The target is a DUF202 domain-containing protein from Luteitalea sp.

Target sequence: MNRTLLLFWLRRFAIIFVSAGLGLGLVERAQQGSAASYASVVAWSALAAGVAASLATYWAYKRSCALPPRSSDGKS

Starting antibody Fv, numbered sequentially along each chain: VH: QVQLKQSGPGLVQPGGSLSITCTVSGFSLTGHAVHWVRQSPGKGLEWLGVIDLEGFADYNTPFTSRLSINKDNSKSQVFFKMNSLQSNDTAIYYCARQASIIDDYLDYWGQGTLVTVSA VL: DIQMTQSPVILSVSPGERVSFSCRASQSVSNNLHWYQQRTNGSPRLLIKYANQLVSGIPSRFSGSGSGTDFTLSINSVESEDIADYYCQQSYLGPMTFGAGTKLELK

A model of the two together, with the target as the first chain:
Amino acid sequence: MNRTLLLFWLRRFAIIFVSAGLGLGLVERAQQGSAASYASVVAWSALAAGVAASLATYWAYKRSCALPPRSSDGKS
Amino acid sequence: QVQLKQSGPGLVQPGGSLSITCTVSGFSLTGHAVHWVRQSPGKGLEWLGVIDLEGFADYNTPFTSRLSINKDNSKSQVFFKMNSLQSNDTAIYYCARQASIIDDYLDYWGQGTLVTVSA
Amino acid sequence: DIQMTQSPVILSVSPGERVSFSCRASQSVSNNLHWYQQRTNGSPRLLIKYANQLVSGIPSRFSGSGSGTDFTLSINSVESEDIADYYCQQSYLGPMTFGAGTKLELK
Repeated sequence: MNRTLLLFWLRRFAIIFVSAGLGLGLVERAQQGSAASYASVVAWSALAAGVAASLATYWAYKRSCALPPRSSDGKS
Repeated sequence: QVQLKQSGPGLVQPGGSLSITCTVSGFSLTGHAVHWVRQSPGKGLEWLGVIDLEGFADYNTPFTSRLSINKDNSKSQVFFKMNSLQSNDTAIYYCARQASIIDDYLDYWGQGTLVTVSA
Repeated sequence: DIQMTQSPVILSVSPGERVSFSCRASQSVSNNLHWYQQRTNGSPRLLIKYANQLVSGIPSRFSGSGSGTDFTLSINSVESEDIADYYCQQSYLGPMTFGAGTKLELK
């Protein structure tokens, strides 16, 4: 198991899952009141978090393949 | 040209502290984890810990109480500090780059820092 | 922790001979096994990644094989510059662990 990869992905997933869950959960509560169903909120939040965490991991990988940025002075 | 350059050799009294700076060039510390590995006659190559892209460190279990790894992305420097050194901590200490977030092999290594703990 | 056992401790060969280095893991490490070369007074140098993938810039006389618990590094025609210690390292399960190494020397 690549521990660095796993921890990076999990931190991203957790942040996005909580944020999306709170946002979608508040919308569901506002629209449905006491009849709100949070199973769909959890499912969509997990899907969004999984996709976003995977995209963030891909971007981190692409960044590691890039040449280092040069300083604003135009020299090494 | 990827390079990891380590601060020079150290002589440490028993119970003393060790500090090594690994200065990197040719890549960004925001894109690569940096590992620390030591090499001693008694235990050979031994993994000590890692600092990841985001600055979180993880340590091998025997060292969790006395090892600290930090970095400064803007200076391209990784800092290794170990406390309470004893004679069996005499070793060559290396910093090494993890190839990517996905690829966890160590593709570039520093020149090593010889640390001698006087016995 | 996963124990990595390398054998033999020393290999003595003549230039031009084929040589093989053995590495055995105490449990499966899949293909997360990497080979390093260390010349006298030098730092480790990555040779083979993921059991059998030759790293860019490494001579093609080096090759790797195996998966799971048993791995082999081979040099098909040893040259004098290949005198070094050779280490296997697993990255499958933390902490990363290294074999004790095999010393290659010329007769």

All structures and binding effects here are predictions, not measurements.

## Design 1: CDR-H3

Heavy-chain Ile102→Tyr greatly improves predicted affinity for the target. The isoleucine rests against target Tyr61 and hydrogen-bonds through its backbone to target Asn2. Tyrosine keeps both interactions, reaches target Leu5 and Thr57, and hydrogen-bonds to the backbone of target Tyr58. Next door, heavy-chain Ile101 also picks up target Thr57.

The ring plausibly fills more of the space between the target's helical segments while offering a polar tip to the backbone. This design becomes the current lead.

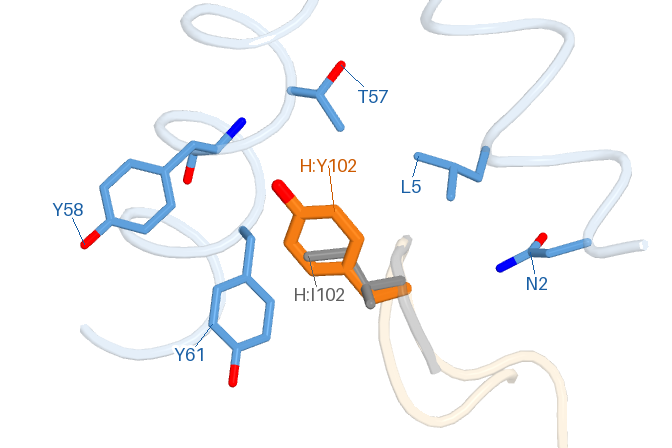
Heavy-chain Ile102→Tyr, with the old side chain in gray, the new one in orange, and target Asn2, Leu5, Thr57, Tyr58 and Tyr61 in blue. Here and below, any dashes link polar atoms that lie close in one sampled model; some don't hold up in repeat predictions, and the text doesn't count them.

## Design 2: CDR-H3

Heavy-chain Ser100→Leu is predicted to strongly disfavor complex formation. Serine lies against target Tyr61, but the leucine variant cannot be placed reliably on the target, so its contacts are unknown. Leucine often pairs well with an aromatic ring, provided it has room, and this spot may be too tight. Serine stays.

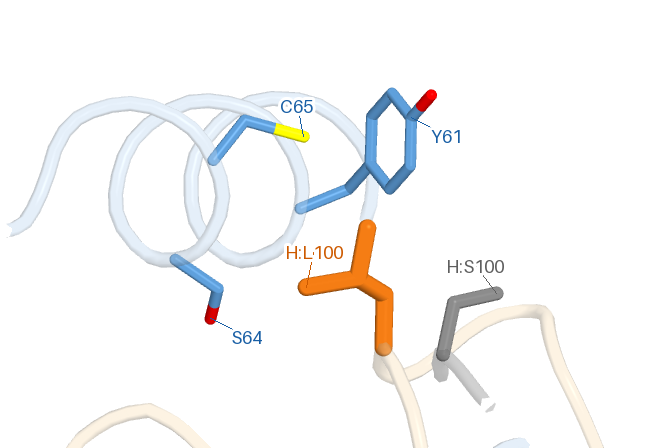
Heavy-chain Ser100→Leu beside target Tyr61, Ser64 and Cys65.

## Design 3: CDR-H3 and CDR-L3

With heavy-chain Ser100→Trp and light-chain Leu93→Val, the variant is expected to bind far less strongly than the current lead. In the lead, the serine contacts target Tyr61, while the leucine only grazes target Met1. No dependable binding geometry emerges for the variant.

Crowding at heavy-chain position 100 would fit both the leucine and tryptophan results, although the light-chain mutation may contribute here. Neither mutation is kept.

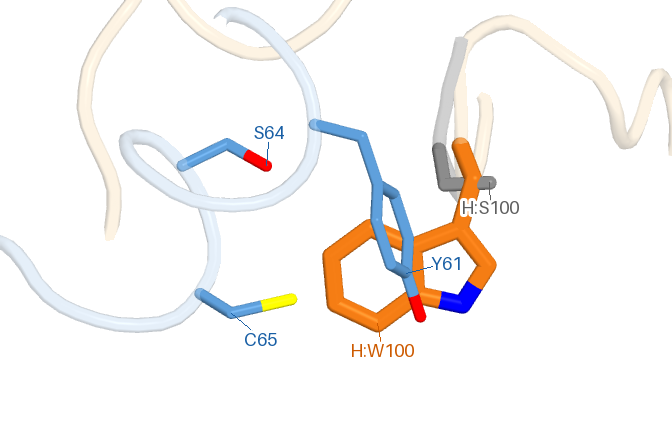
Heavy-chain Ser100→Trp, overlaid on the earlier design's pose, with target Tyr61, Ser64 and Cys65.

## Design 4: CDR-H2 and CDR-H3

Heavy-chain Leu53→Trp plus Asp104→Ile sharply weakens predicted affinity. In the current lead, the leucine just brushes target Thr4 and Ala60, and the aspartate sits against target Asn2. The variant's placement is uncertain. Extra bulk in CDR-H2 could be responsible, as could a hydrophobic group beside a polar asparagine. The lead is unchanged.

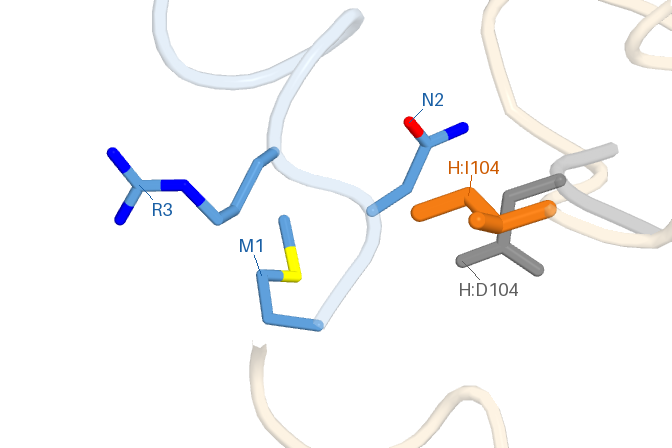
Heavy-chain Asp104→Ile, superimposed on the earlier design's pose, near target Met1, Asn2 and Arg3.

## Design 5: CDR-H3 and CDR-L3

Heavy-chain Tyr102→Ala with light-chain Tyr92→Asn heavily disfavors the modelled complex. The heavy-chain tyrosine engages target Asn2, Leu5, Thr57, Tyr58 and Tyr61, and the light-chain tyrosine shares a backbone-to-backbone hydrogen bond with target Met1.

The new contacts cannot be read with confidence. Given design 1, losing the heavy-chain ring is the natural suspect, but this pair does not isolate it. Both tyrosines stay in the lead.

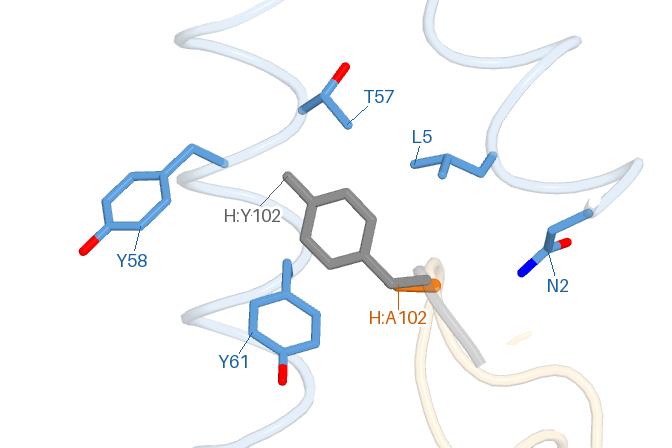
Heavy-chain Tyr102→Ala among target Asn2, Leu5, Thr57, Tyr58 and Tyr61.

## Design 6: CDR-H3

The heavy-chain Gln98→Asn, Ile101→Asp variant is predicted to bind much more weakly than the current lead. The glutamine hydrogen-bonds to target Thr4. The isoleucine nestles among target Leu5, Phe8, Thr57 and Tyr61, with its backbone bonded to target Asn2.

There is no trustworthy structure for the new complex. A charge is usually costly in such hydrophobic surroundings, and the shorter amide may fall short of target Thr4. Both mutations are dropped.

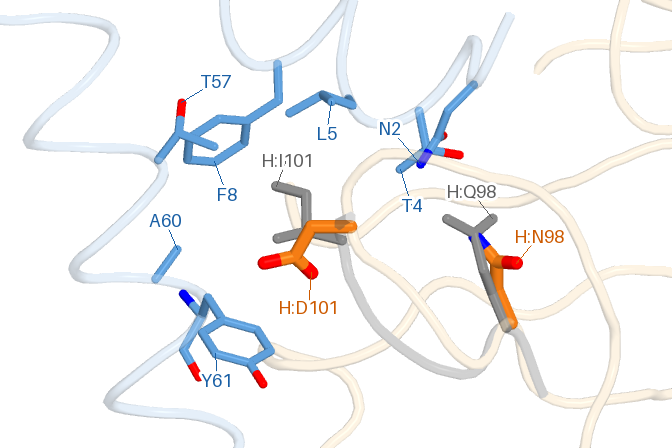
Heavy-chain Ile101→Asp and Gln98→Asn, laid onto the earlier design's pose, with target Asn2, Thr4, Leu5, Phe8, Thr57, Ala60 and Tyr61.

## Design 7: CDR-H1

Heavy-chain Gly31→Leu leaves predicted affinity about where it is. Glycine hardly reaches target Ser64, whereas leucine lies against target Arg63 and Ser64. The added contact brings no clear benefit, perhaps because these polar residues offer little hydrophobic surface to bury. The current lead keeps its glycine.

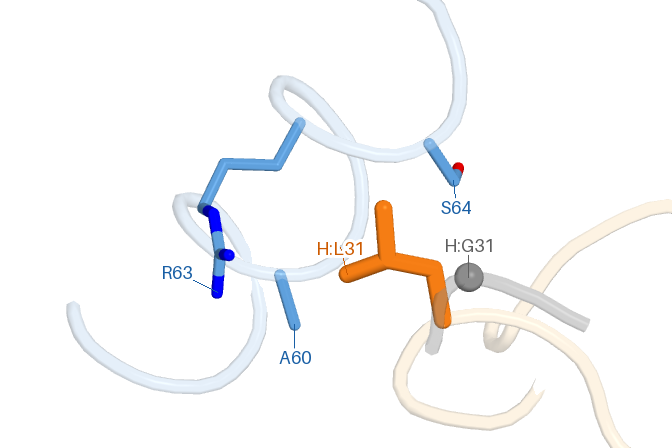
Heavy-chain Gly31→Leu next to target Ala60, Arg63 and Ser64.

## Design 8: CDR-L3

Light-chain Tyr92→Asn and Gly94→Tyr together are expected to favor complex formation. Asparagine preserves the backbone-to-backbone hydrogen bond with target Met1 and also bonds to that backbone through its side chain. The glycine has no consistent target contact, but its replacement leans against target Arg3.

An amide suits an exposed backbone, and aromatic rings sit well against arginine, so either mutation or both could supply the gain. Both carry forward into the new lead.

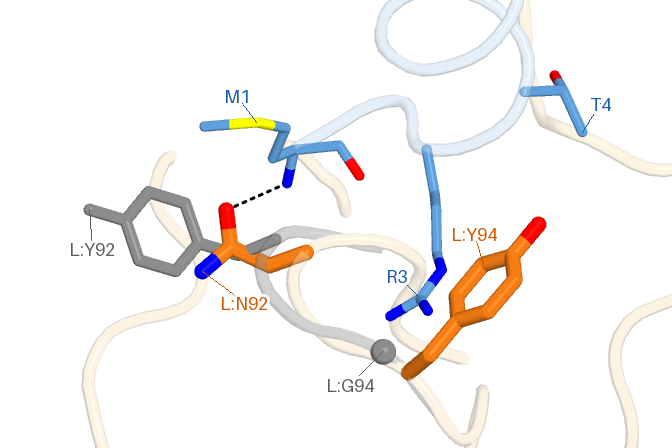
Light-chain Tyr92→Asn and Gly94→Tyr with target Met1, Arg3 and Thr4.

## Design 9: CDR-H2 and CDR-L3

Carrying heavy-chain Phe56→Asp and light-chain Tyr94→Thr, this variant is computed to bind far less strongly than the current lead. Each mutation removes a ring that lies against an arginine: the phenylalanine on target Arg11, the tyrosine on target Arg3.

Aspartate might look like a good partner for arginine, but the variant has no convincing placement to show a salt bridge. Lost aromatic packing at either site is a reasonable explanation. The lead retains both rings.

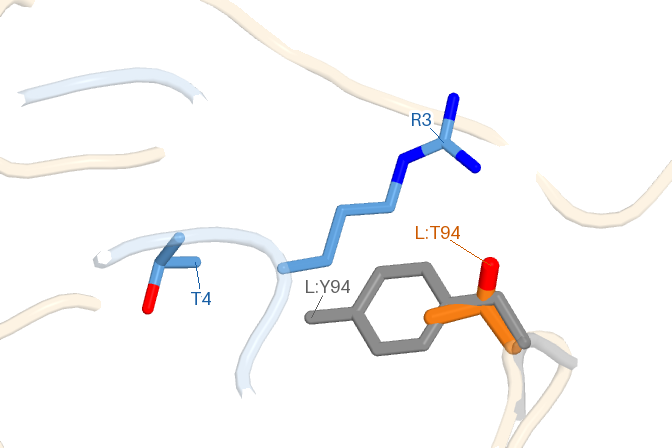
Light-chain Tyr94→Thr, overlaid on the earlier design's pose, beside target Arg3 and Thr4.

## Design 10: CDR-H1 and CDR-H3

Heavy-chain His32→Thr with Asp104→Leu greatly lowers predicted affinity. The histidine touches target Ser64 and hydrogen-bonds to its backbone, and the aspartate contacts target Asn2. Where the replacements sit is unresolved. Threonine may lack histidine's reach, and leucine, like isoleucine earlier, removes a charged group from a polar spot. Neither is adopted.

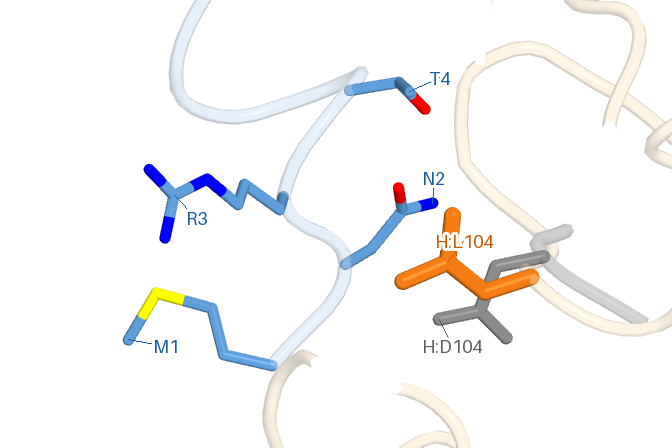
Heavy-chain Asp104→Leu, placed on the earlier design's pose, with target Met1, Asn2, Arg3 and Thr4.

## Design 11: CDR-H3 and CDR-L1

Heavy-chain Asp104→Leu, now paired with light-chain Asn32→Ser, is predicted to work strongly against complex formation. The aspartate's partner is target Asn2, while the light-chain asparagine only skims target Met1. The variant yields no reliable contacts.

Because the light-chain contact is so marginal, suspicion falls on losing the aspartate, though the asparagine could matter for loop shape. The current lead stands.

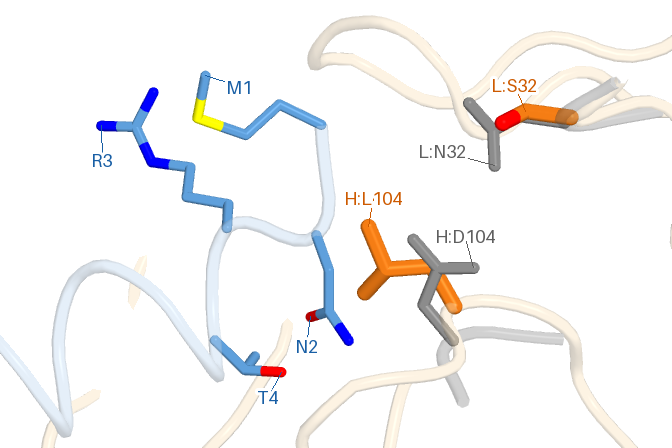
Heavy-chain Asp104→Leu and light-chain Asn32→Ser, superimposed on the earlier design's pose, near target Met1, Asn2, Arg3 and Thr4.

## Design 12: CDR-H2

The heavy-chain Asp52→Val variant is expected to bind much less tightly than the current lead. Aspartate forms a salt bridge with target Arg11, which valine cannot do. The new complex is too uncertain to inspect, but a single mutation ties the loss to this position, probably through the missing charge pair. Aspartate stays.

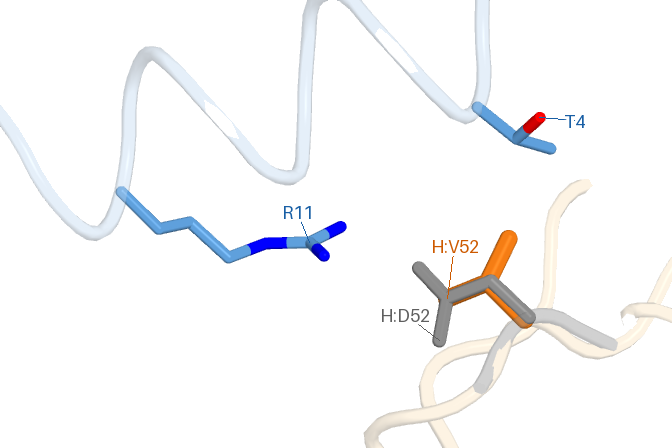
Heavy-chain Asp52→Val, laid onto the earlier design's pose, with target Thr4 and Arg11.

## Design 13: CDR-H3 and CDR-L3

The reversions heavy-chain Tyr102→Ile and light-chain Tyr94→Gly weaken predicted affinity by a wide margin. Isoleucine holds on to target Asn2 and Tyr61 but gives up target Leu5, Thr57 and the hydrogen bond to the Tyr58 backbone. Heavy-chain Ile101 loses target Thr57 too, and the glycine no longer engages target Arg3.

This mirrors design 1 and part of design 8, without showing how the cost divides between the rings. The lead keeps both.

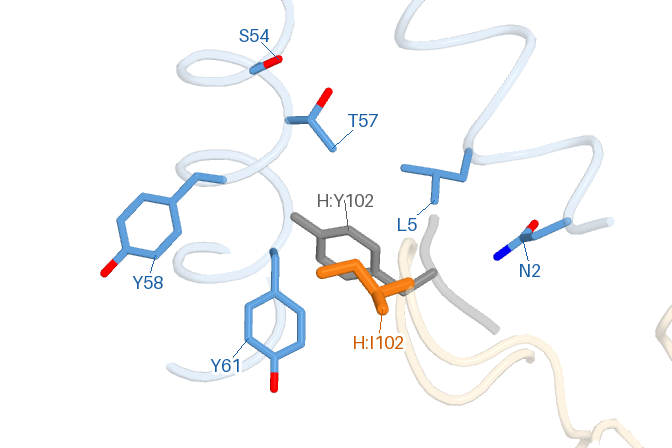
Heavy-chain Tyr102→Ile among target Asn2, Leu5, Ser54, Thr57, Tyr58 and Tyr61.

## Design 14: CDR-H3

Heavy-chain Tyr102→Trp plus Asp104→Glu makes the modelled complex far less favorable. In the lead, both residues contact target Asn2, and the tyrosine also spans target Leu5, Thr57, Tyr58 and Tyr61. No clear binding mode is found for the variant.

Both swaps look conservative, but tryptophan is wider and lacks the hydroxyl, and glutamate holds its charge farther out. Exact shape seems to matter at one or both sites, and the pair is discarded.

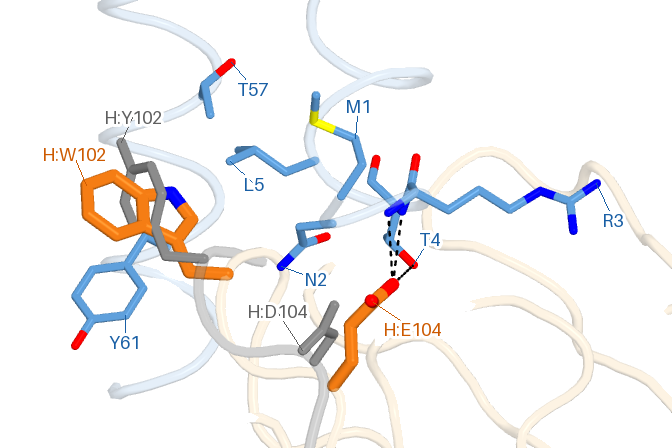
Heavy-chain Tyr102→Trp and Asp104→Glu with target Met1 through Leu5, Thr57 and Tyr61.

## Design 15: CDR-H1 and CDR-H2

With heavy-chain Gly31→Leu and Glu54→Asp, the variant is predicted to bind more strongly than the current lead. Leucine replaces a glancing contact at target Ser64 with packing against target Ala60, Arg63 and Ser64. Aspartate keeps glutamate's salt bridges to target Arg11 and Arg12, while its packing shifts from target Phe8 to Arg11. Elsewhere, heavy-chain Asp52 gains packing against target Thr4, and heavy-chain Asp58 against target Arg3.

The shorter acid may let CDR-H2 settle closer. Leucine alone makes little difference in design 7, which points toward the aspartate or the combination, but the light chain has changed since then and the aspartate is not tested alone. Both mutations enter the new lead.

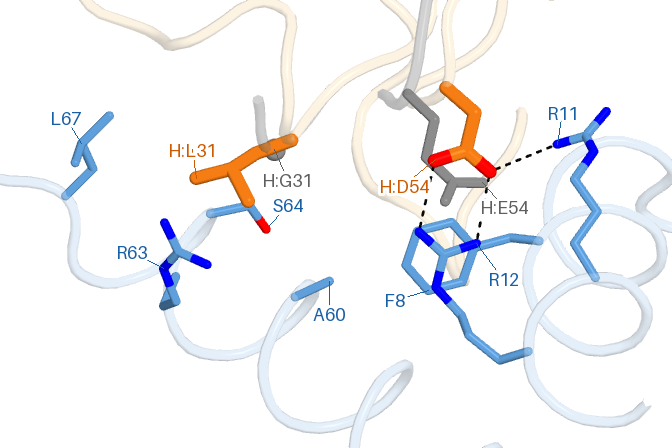
Heavy-chain Glu54→Asp and Gly31→Leu with target Phe8, Arg11, Arg12, Ala60, Arg63, Ser64 and Leu67.

## Design 16: CDR-H2

Heavy-chain Asp52→Ser with Phe56→Arg severely reduces predicted affinity. The aspartate touches target Thr4 and pairs with target Arg11, against which the phenylalanine also rests. The variant cannot be positioned with confidence, but removing an acid and adding a positive charge beside an arginine would be expected to hurt. Neither mutation is kept.

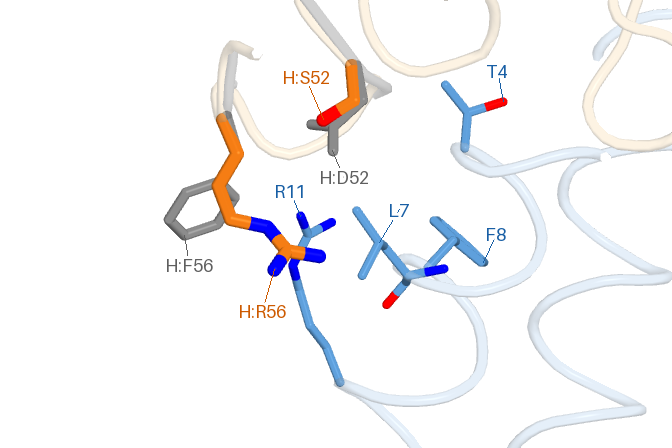
Heavy-chain Asp52→Ser and Phe56→Arg, overlaid on the earlier design's pose, with target Thr4, Leu7, Phe8 and Arg11.

## The final design

Design 15 is the best overall, with far better predicted binding than the starting Fv and a confidently modelled interface. It carries heavy-chain Gly31→Leu, Glu54→Asp and Ile102→Tyr, plus light-chain Tyr92→Asn and Gly94→Tyr.

Final sequence: VH: QVQLKQSGPGLVQPGGSLSITCTVSGFSLTLHAVHWVRQSPGKGLEWLGVIDLDGFADYNTPFTSRLSINKDNSKSQVFFKMNSLQSNDTAIYYCARQASIYDDYLDYWGQGTLVTVSA VL: DIQMTQSPVILSVSPGERVSFSCRASQSVSNNLHWYQQRTNGSPRLLIKYANQLVSGIPSRFSGSGSGTDFTLSINSVESEDIADYYCQQSNLYPMTFGAGTKLELK

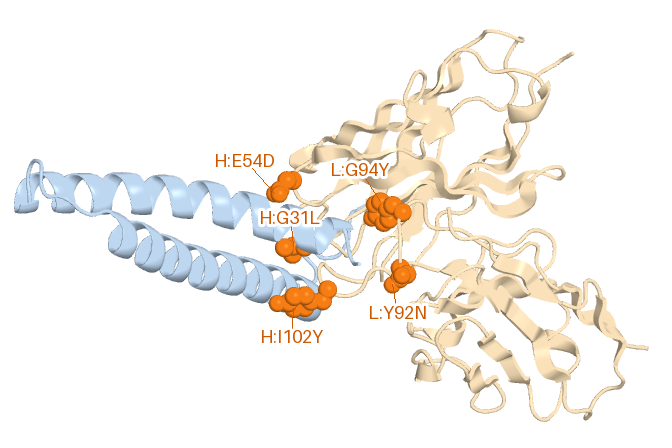
The whole final complex, with the target in pale blue, the binder in pale orange, and side chains that differ from the start as orange spheres.

## What this target wants

In CDR-H3, the predictions favor hydrophobic heavy-chain Ile101 and aromatic Tyr102 against the patch formed by target Leu5, Phe8, Thr57 and Tyr61. The tyrosine is the only gain traced to a single mutation. Beside them, heavy-chain position 100 appears to need a small residue such as serine.

Around the target's arginines, the predictions favor acids alongside rings. Heavy-chain Asp52, Asp54 and Phe56 meet target Arg11, with Asp54 also reaching target Arg12, while heavy-chain Asp58 and light-chain Tyr94 meet target Arg3. Of these, heavy-chain Asp52 has the most direct support.

The favored design puts polar heavy-chain Gln98 and Asp104 and light-chain Asn92 at the target's N-terminus, and heavy-chain Leu31 and His32 near target Ser64. The evidence for these choices comes from paired mutations, so it is less firm.

The predictions argue most directly against bulk at heavy-chain position 100 and losing the acid at heavy-chain 52. More tentatively, they discourage a charge at heavy-chain 56 or 101, a hydrophobic residue at heavy-chain 104, and stripping away the rings that lie against the target's arginines.